Editing a minibinder against copper resistance protein NlpE

The target is copper resistance protein NlpE from Bacteroidota, possibly a single domain of it.

Target sequence: MLKSKMLILGIASAAFLASCTKEKTTETTAPVTDSSAVQTTPSDSITKATPSAPGDTSENALDWPGTYDAVVPCADCPGIRTSLTLNNDKTFSITEEYIDRKSKFDDKGSFEWDSTGSIITLKGKTAKYKYKVGENMLIQLDMDGKEIDGPNKDLYVFKKK

Starting binder sequence: GKEKVKAFMREMLAPFKYKNGLGPISEEMLEEMLAFFKKKGFEVKDFSEKNLRKLRKEMLKFFKEKKGLPNLKDLMSFRLSMRERLEKYLKKNQ

Predicted starting complex, target first:
């Protein structure tokens, strides 16, 4: 019963945050700290296994080989039981089972790390998914390599078996 | 043919895949849409602008009439995204 003439009313998203307050409210303590000048050996910021130096990447620092599971969203079904196996030789296999449907898919191929060593891209026949690699987990990304947003975002987190 | 129509329908629906975390459309739902079109006497005879605009309208009818779709409740988002996709396709294929 909705009319197709339902107005695409003004998209005036009221994001008028043009003016951030420029400087701090208080006369701060130190306007200029250290700037360049270091040959730091970044020992580690190990809280999250996030690589921050050229020697530390998910690829070289994490136990990423293994099998990861999730039930990812399906637009018209309860979910897709997905199992992804990453092998040491940079090959993968994946299975996808659409819940309450007859569709089941298998794929395999190689995968590639991005230049940061933190994101992989599957190079399957049809599976070309991207994942951020973390400690015993993968986070599926969209096809542009960005985090998936919205109320279902947590369903794109794969856990290592 | 049928596969070309399904490919176009997938392309029109592709932006929903990850924008709100909705996920892909199942193959079974694409087949249901084709069956719905056939019951209504609608066929895509060629990929002219007129026929593609009608296809979009028939897809919207399908979603409006299809009950029990758990992840496709925001018809407004679908209408906007499908229109944008269609216009992009028509520009590219001129």
């Amino acid at each position: 019963m909705l009319k197709s003439k339902m107005l695409i009313l003004g998209i005036a998203s009221a994001a008028f945050l043009a003016s951030c307050t420029k400087e701090k409210t208080t006369e701060t303590t130190a306007p200029v700290t250290d700037s360049s000048a270091v040959q730091t050996t970044p020992s580690d910021s190990i809280t999250k296994a996030t690589p921050s130096a050229p020697g530390d990447t998910s690829e070289n620092a994490l136990d990423w080989p293994g099998t990861y599971d999730a039930v990812v969203p399906c637009a018209d079904c309860p979910g897709i039981r997905t199992s992804l196996t990453l092998n040491n030789d940079k090959t993968f296999s994946i299975t996808e089972e659409y819940i309450d449907r007859k569709s089941k898919f298998d794929d395999k191929g190689s995968f590639e790390w991005d230049s940061t060593g933190s994101i992989i891209t599957l190079k399957g026949k049809t599976a070309k998914y991207k994942y951020k690699v973390g400690e015993n987990m993968l986070i599926q990304l969209d096809m542009d390599g960005k985090e998936i947003d919205g109320p279902n975002k947590d369903l794109y987190v794969f856990k290592k078996k | 043919g049928k596969e070309k129509v399904k490919a176009f329908m997938r392309e029109m629906l592709a932006p929903f895949k990850y924008k709100n975390g909705l996920g892909p459309i199942s193959e079974e739902m694409l087949e249901e849409m084709l069956a719905f079109f056939k019951k209504k006497g609608f066929e895509v005879k060629d990929f002219s602008e007129k026929n593609l605009r009608k296809l979009r309208k028939e897809m919207l009818k399908f979603f409006k009439e299809k009950k029990g779709l758990p992840n496709l409740k925001d018809l407004m988002s679908f209408r906007l995204s499908m229109r944008e996709r269609l216009e992009k396709y028509l520009k590219k294929n001129q």

All structures and binding outcomes here are computed predictions, not measurements.

The binder's loop residue Leu22 hydrogen-bonds backbone to backbone with target Ala75, while Glu28, in its second helix, lies against target Arg101 and hydrogen-bonds to Lys102 and Ser103. How does a candidate with Leu22Glu and Glu28Phe compare with the starting design? Its predicted affinity falls far short, so the start remains the current lead. No reliable pose emerges. Phenylalanine cannot make glutamate's side-chain hydrogen bonds, though either edit could be responsible.

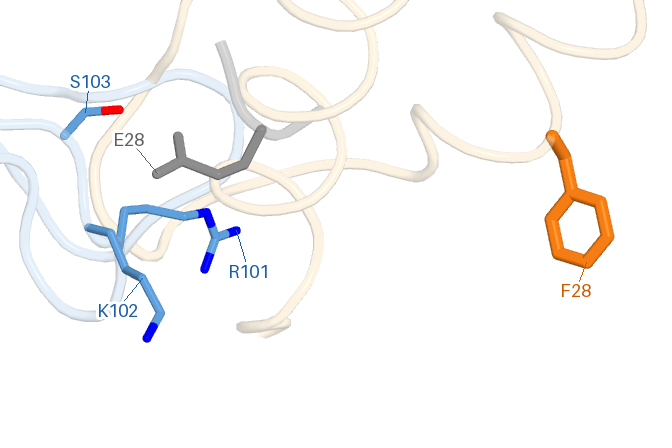
Glu28Phe overlaid on the earlier pose near target Arg101, Lys102 and Ser103, with the old side chain gray, the new one orange and target residues blue. Here and below, any dashes link polar atoms that lie close in one sampled model; the text counts only contacts that most of the models share.

At the same two positions, which way does binding move with Leu22Met and Glu28Asp? Nowhere much, in the prediction. Met22 keeps the backbone bond and rests on target Ala75, and Asp28 preserves the hydrogen bonds. A shorter acid apparently suffices.

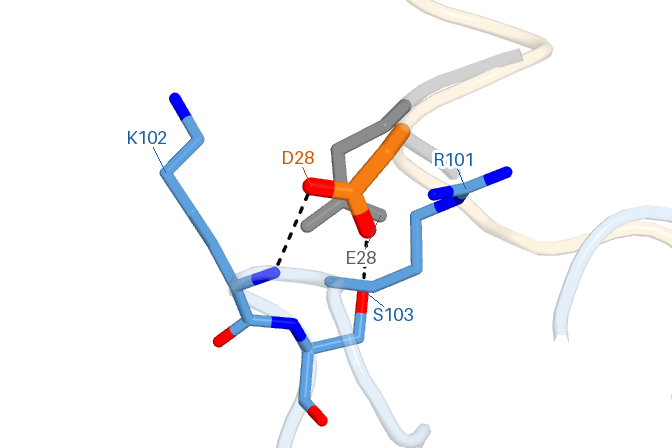
Glu28Asp beside target Arg101, Lys102 and Ser103.

Met29, in the binder's second helix, leans on target Asp76, while Lys92, in its fourth, has no lasting contact. Are Met29Arg and Lys92Glu bad news? Yes, predicted binding suffers. The pose is too uncertain to show why.

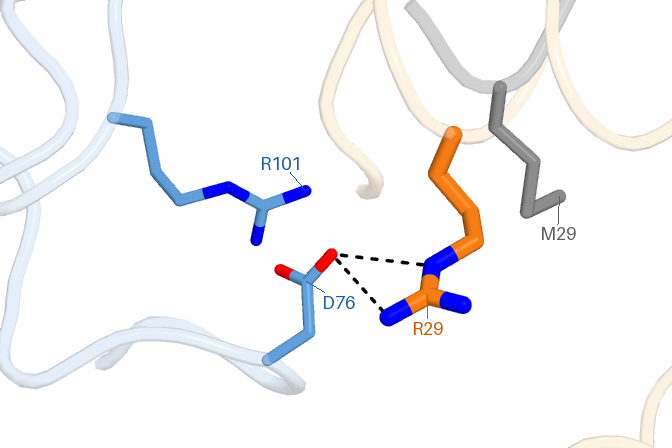
Met29Arg near target Asp76 and Arg101.

The binder's loop residue Pro24 bonds to the backbone of target Ala75 and packs against Ile80 and Tyr98. Glu27, in its second helix, only grazes target Ser103. How do Pro24Arg and Glu27Pro compare with the current lead? The candidate outperforms it in predicted affinity and takes its place. In a shifted pose, Arg24 adds a backbone bond to target Pro73, a salt bridge to Glu96 and a hydrogen bond to Tyr129. Pro27 settles against target Tyr98, Ser103 and Phe105. Both plausibly help, since arginine can reach the acid and proline's ring suits aromatic neighbors.

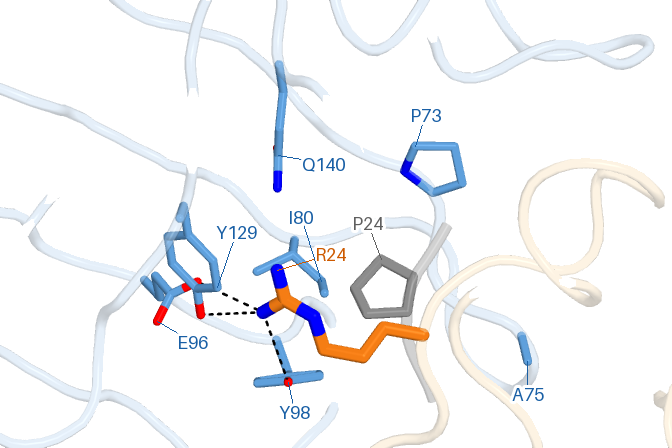
Pro24Arg among target Pro73, Ala75, Ile80, Glu96, Tyr98 and Tyr129.

Tyr18, in the binder's first helix, lies against target Asp142, Ile148 and Tyr156, and Leu22 against target Ala75. Where do Tyr18Leu and Leu22Val take binding? Predicted binding stays about flat. Val22 keeps its contacts, while Leu18 merely brushes target Asp149, so the tyrosine's packing seems dispensable here.

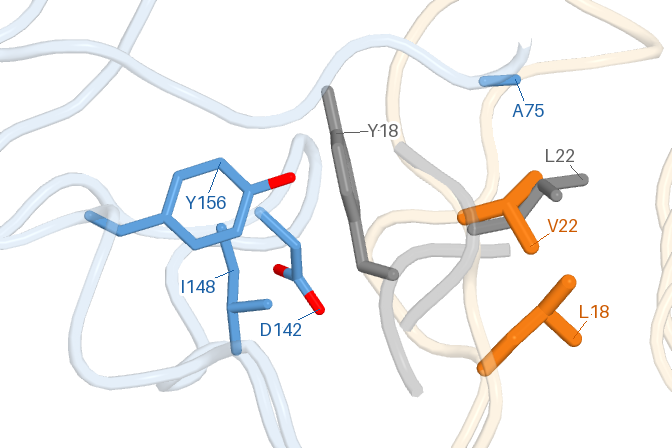
Leu22Val and Tyr18Leu with target Ala75, Asp142, Ile148 and Tyr156.

In the binder's first helix, Glu11 has no stable contact and Lys19 skims target Asp149, Gly150 and Pro151. Do Glu11Lys and Lys19Glu spell trouble? No, the prediction is neutral. Neither new residue holds on to the target, which may be why the charge reversals matter little.

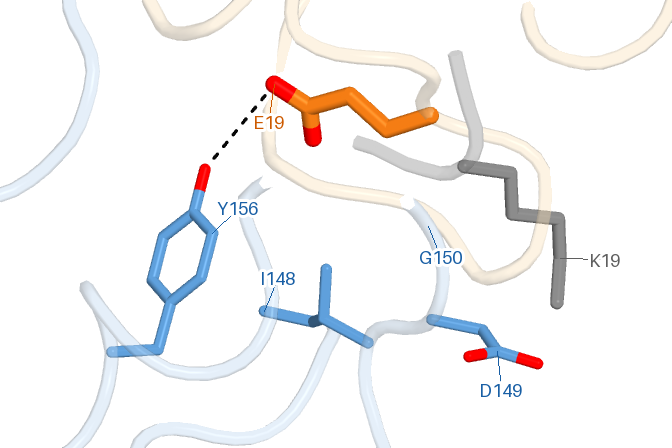
Lys19Glu near target Ile148, Asp149, Gly150 and Tyr156.

The binder's Gly23 lightly touches the target's Pro73 to Ala75 loop, and Arg24 pairs with target Glu96. How does a candidate with Gly23Val and Arg24His measure up? It falls short of the current lead in predicted affinity. Val23 presses on that loop and the pose moves, while His24 loses the Glu96 salt bridge and the bonds to Pro73 and Tyr129. Histidine's shorter reach and weaker charge may outweigh the added packing.

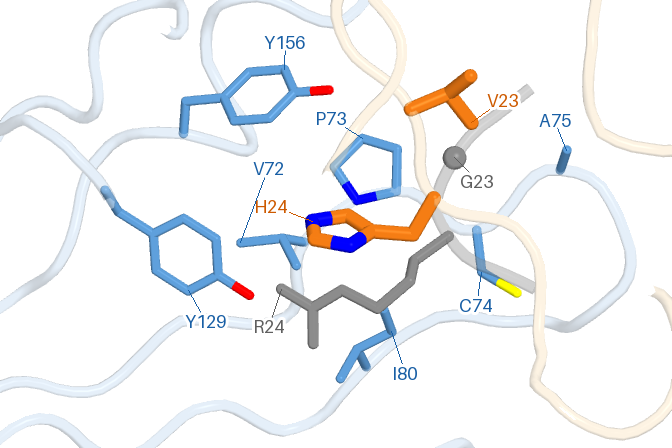
Arg24His and Gly23Val with target Pro73, Cys74, Ala75, Ile80 and Tyr129.

Pro15, in the binder's first helix, rests on target Met143, and Lys88, in its fourth, grazes target Asp144. Which direction does binding take with Pro15Ile and Lys88His? Downward, the prediction says. The pose changes and neither replacement keeps a contact, suggesting a looser hold on this target loop.

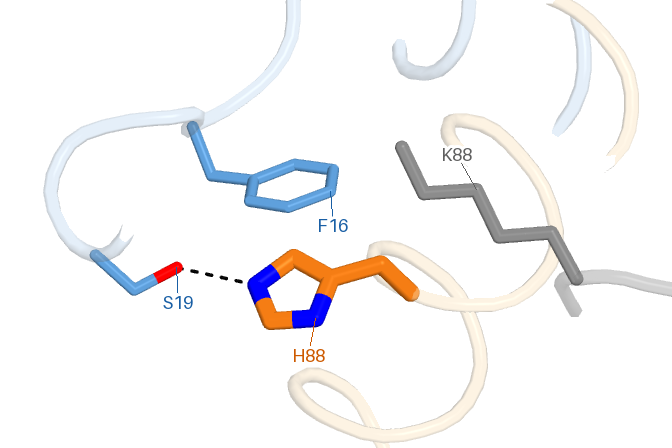
Lys88His with target Phe16 and Ser19.

The binder's Pro27 sits against target Tyr98, Ser103 and Phe105, while Tyr89, in its fourth helix, has no regular partner. Do Pro27Arg and Tyr89His hurt? Yes, modelled binding weakens. There is no dependable pose, but a long, charged arginine may fit poorly where the compact ring sat.

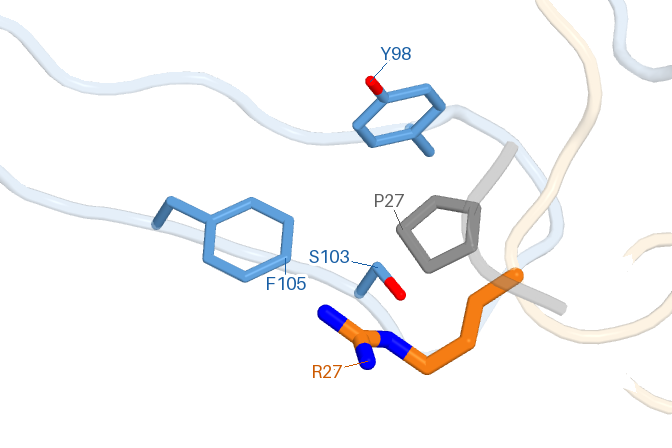
Pro27Arg overlaid on the earlier pose near target Tyr98, Ser103 and Phe105.

Lys17, in the binder's first helix, makes no lasting contact, and its loop residue Ile25 touches target Ala75. How do Lys17Leu and Ile25Phe fare against the current lead? The candidate far outperforms it in predicted affinity and becomes the current lead. Phe25 covers target Ala75 and Asp76, and Leu17 brushes Ala75. As the pose shifts, binder Glu11 and Arg85 reach target Met143, though Arg24 loses its hydrogen bond to target Tyr129. Better nonpolar packing may explain the gain, but neither edit can claim it alone.

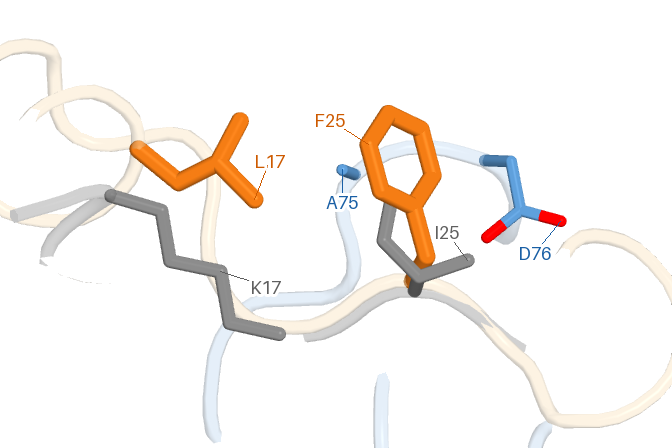
Ile25Phe and Lys17Leu beside target Ala75 and Asp76.

The binder's Met29 touches target Asp76, and Arg85, in its fourth helix, lies on target Met143 and forms a salt bridge with Asp144. Which way do Met29Gln and Arg85Tyr push binding? Predicted binding goes down. Gln29 keeps its contact, but Tyr85 hardly reaches Met143, and in the altered pose binder Arg24 loses a hydrogen bond to target Tyr98. Losing the Asp144 charge pair is a likely cost.

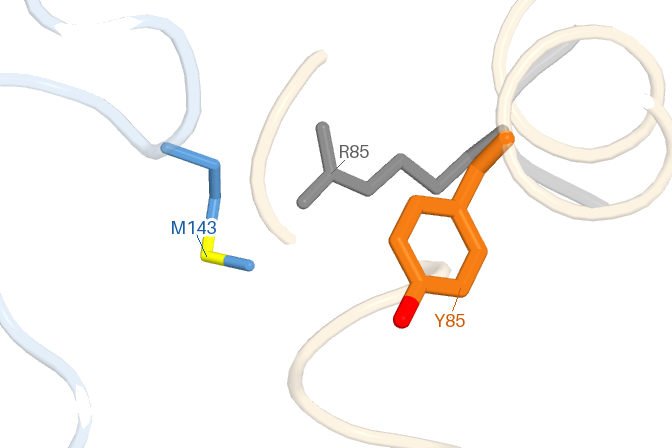
Arg85Tyr near target Met143.

With binder Met29 on target Asp76 and the binder's loop residue Pro70 lacking a steady contact, are Met29Lys and Pro70Lys bad news? No, predicted binding is about unchanged. The pose shifts, but Lys29 still meets Asp76 and Lys70 finds no partner, so methionine seems replaceable there.

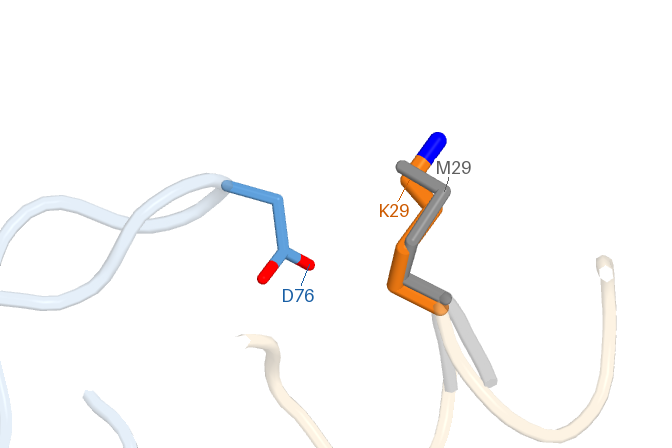
Met29Lys beside target Asp76.

The binder's Phe25 covers target Ala75 and Asp76, with Met29 also on Asp76. How does a candidate with Phe25Val and Met29Lys compare? It closely matches the current lead in predicted affinity. Val25 makes only light contact, Lys29 stays on Asp76, and a pose shift restores binder Arg24's bond to target Tyr129. The aromatic ring alone therefore seems unlikely to explain the earlier large gain.

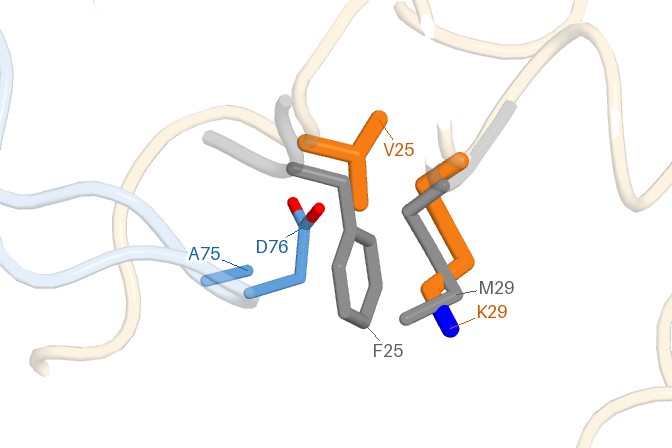
Phe25Val and Met29Lys with target Ala75 and Asp76.

The binder's Tyr18 rests on target Asp142 and Ile148, and its loop residue Gly21 hydrogen-bonds through the backbone to target Asn152. Where does binding go with Tyr18His and Gly21Phe? Sharply downward, as modelled. His18 keeps only Ile148, and Phe21 trades the hydrogen bond for packing on target Asp149, Gly150 and Pro151. The binder shifts, losing its Arg24 bond to target Tyr98 and its Arg85 contact with Met143. Since leucine was tolerated at 18, bulk at 21 is the likelier culprit.

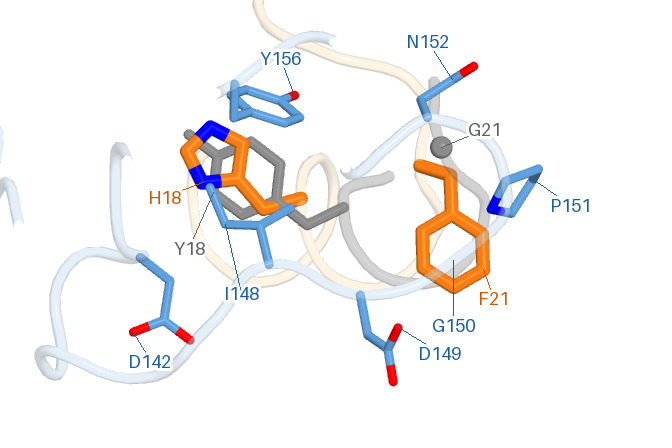
Tyr18His and Gly21Phe near target Asp142, Ile148, Asp149, Pro151 and Asn152.

In the binder's first helix, Lys4 has no stable contact and Glu11 now lies on target Met143. Are Lys4Arg and Glu11Lys harmful? Yes, predicted binding drops. The pose moves, yet Lys11 still touches Met143 and Arg4 has no partner. The contacts do not explain the loss, and Glu11Lys was tolerated in an earlier candidate.

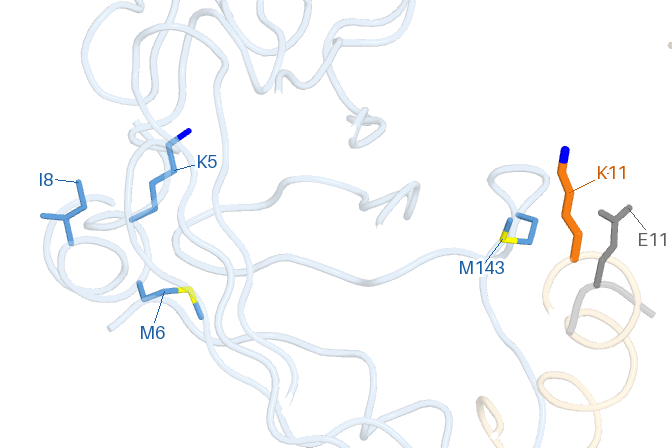
Glu11Lys with target Lys5, Met6, Ile8 and Met143.

The binder's Arg24 engages target Pro73, Ala75, Ile80, Glu96, Tyr98 and Tyr129, and Met29 touches Asp76. How do Arg24Glu and Met29Leu stand against the current lead? They fall short in predicted affinity. Leu29 keeps its contact, but in the shifted pose Glu24 retains only the backbone bond to Ala75. An acid is probably unwelcome near target Glu96.

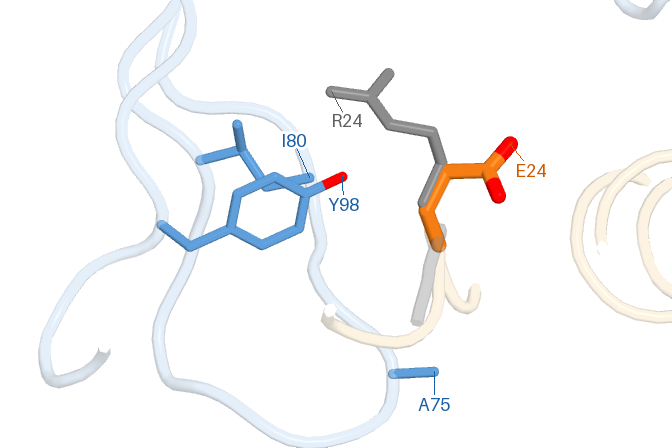
Arg24Glu near target Ala75, Ile80 and Tyr98.

The binder's loop residue Ser26 hydrogen-bonds to target Asp76 through backbone and side chain and touches Tyr98 and Arg101, while Pro27 meets target Tyr98, Ser103 and Phe105. Which direction does binding move with Ser26Thr and Pro27Leu? Steeply downward in the prediction, with no trustworthy pose. Threonine's extra methyl may crowd the site, or losing proline may loosen the start of the helix.

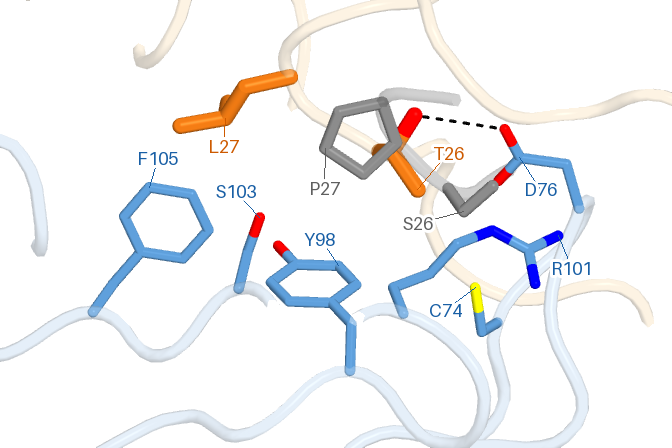
Ser26Thr and Pro27Leu with target Asp76, Tyr98, Arg101, Ser103 and Phe105.

Neither the binder's loop residue Pro70 nor Phe78, in its fourth helix, has a steady target contact. Are Pro70Lys and Phe78Met bad news? No, good news: predicted binding rises, and this candidate becomes the current lead. The pose adjusts and binder Glu28 loses its bond to the backbone of target Ser103. Neither new residue holds the target, so the contacts leave the gain unexplained. Pro70Lys was neutral alongside Met29Lys, which tentatively points to Phe78Met acting within the binder.

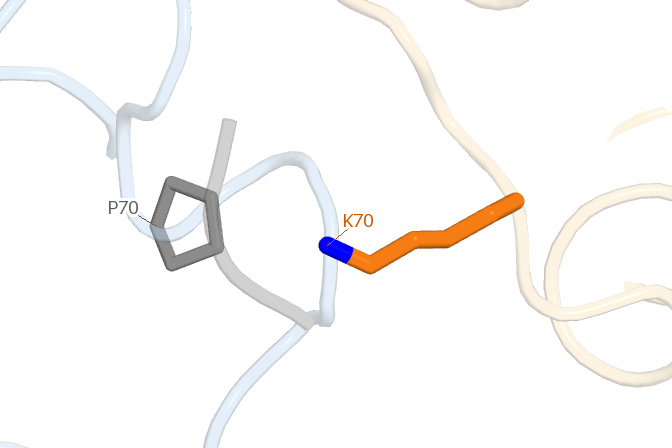
Pro70Lys, with no target residue close enough to be drawn.

That candidate is the best overall, with a confidently modelled interface and far better predicted binding than the start. It carries Lys17Leu, Pro24Arg, Ile25Phe, Glu27Pro, Pro70Lys and Phe78Met.

Final binder sequence: GKEKVKAFMREMLAPFLYKNGLGRFSPEMLEEMLAFFKKKGFEVKDFSEKNLRKLRKEMLKFFKEKKGLKNLKDLMSMRLSMRERLEKYLKKNQ

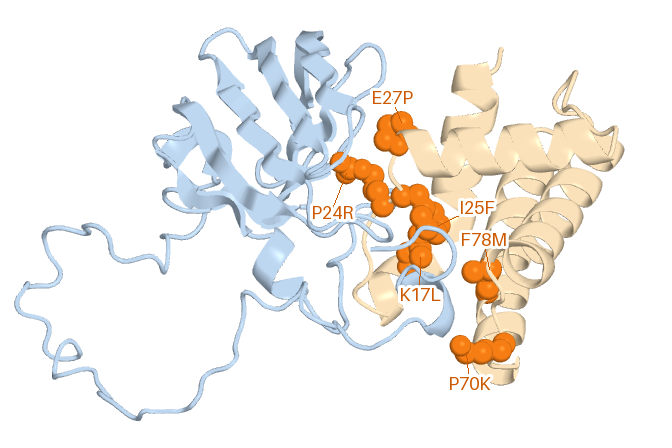
The whole final complex, with the target pale blue, the binder pale orange and side chains that differ from the start as orange spheres.

The predictions favor an interface centered on binder positions 21 to 28, with backbone bonds to the target's Pro73 to Asp76 loop. They favor arginine at 24 to reach target Glu96, serine at 26 to bond with Asp76, proline at 27 against Tyr98 and Phe105, and an acid at 28 beside Arg101 and Ser103. Glycine suits 21, nonpolar side chains suit 17, 22 and 25, and arginine at 85 complements target Asp144. Positions 18 and 29 accept some change. Because the edits came in pairs, the warnings are inferences: avoid bulk at 21, acids at 22 or 24, an aromatic ring at 28, and replacing Arg24, Ser26, Pro27 or Arg85.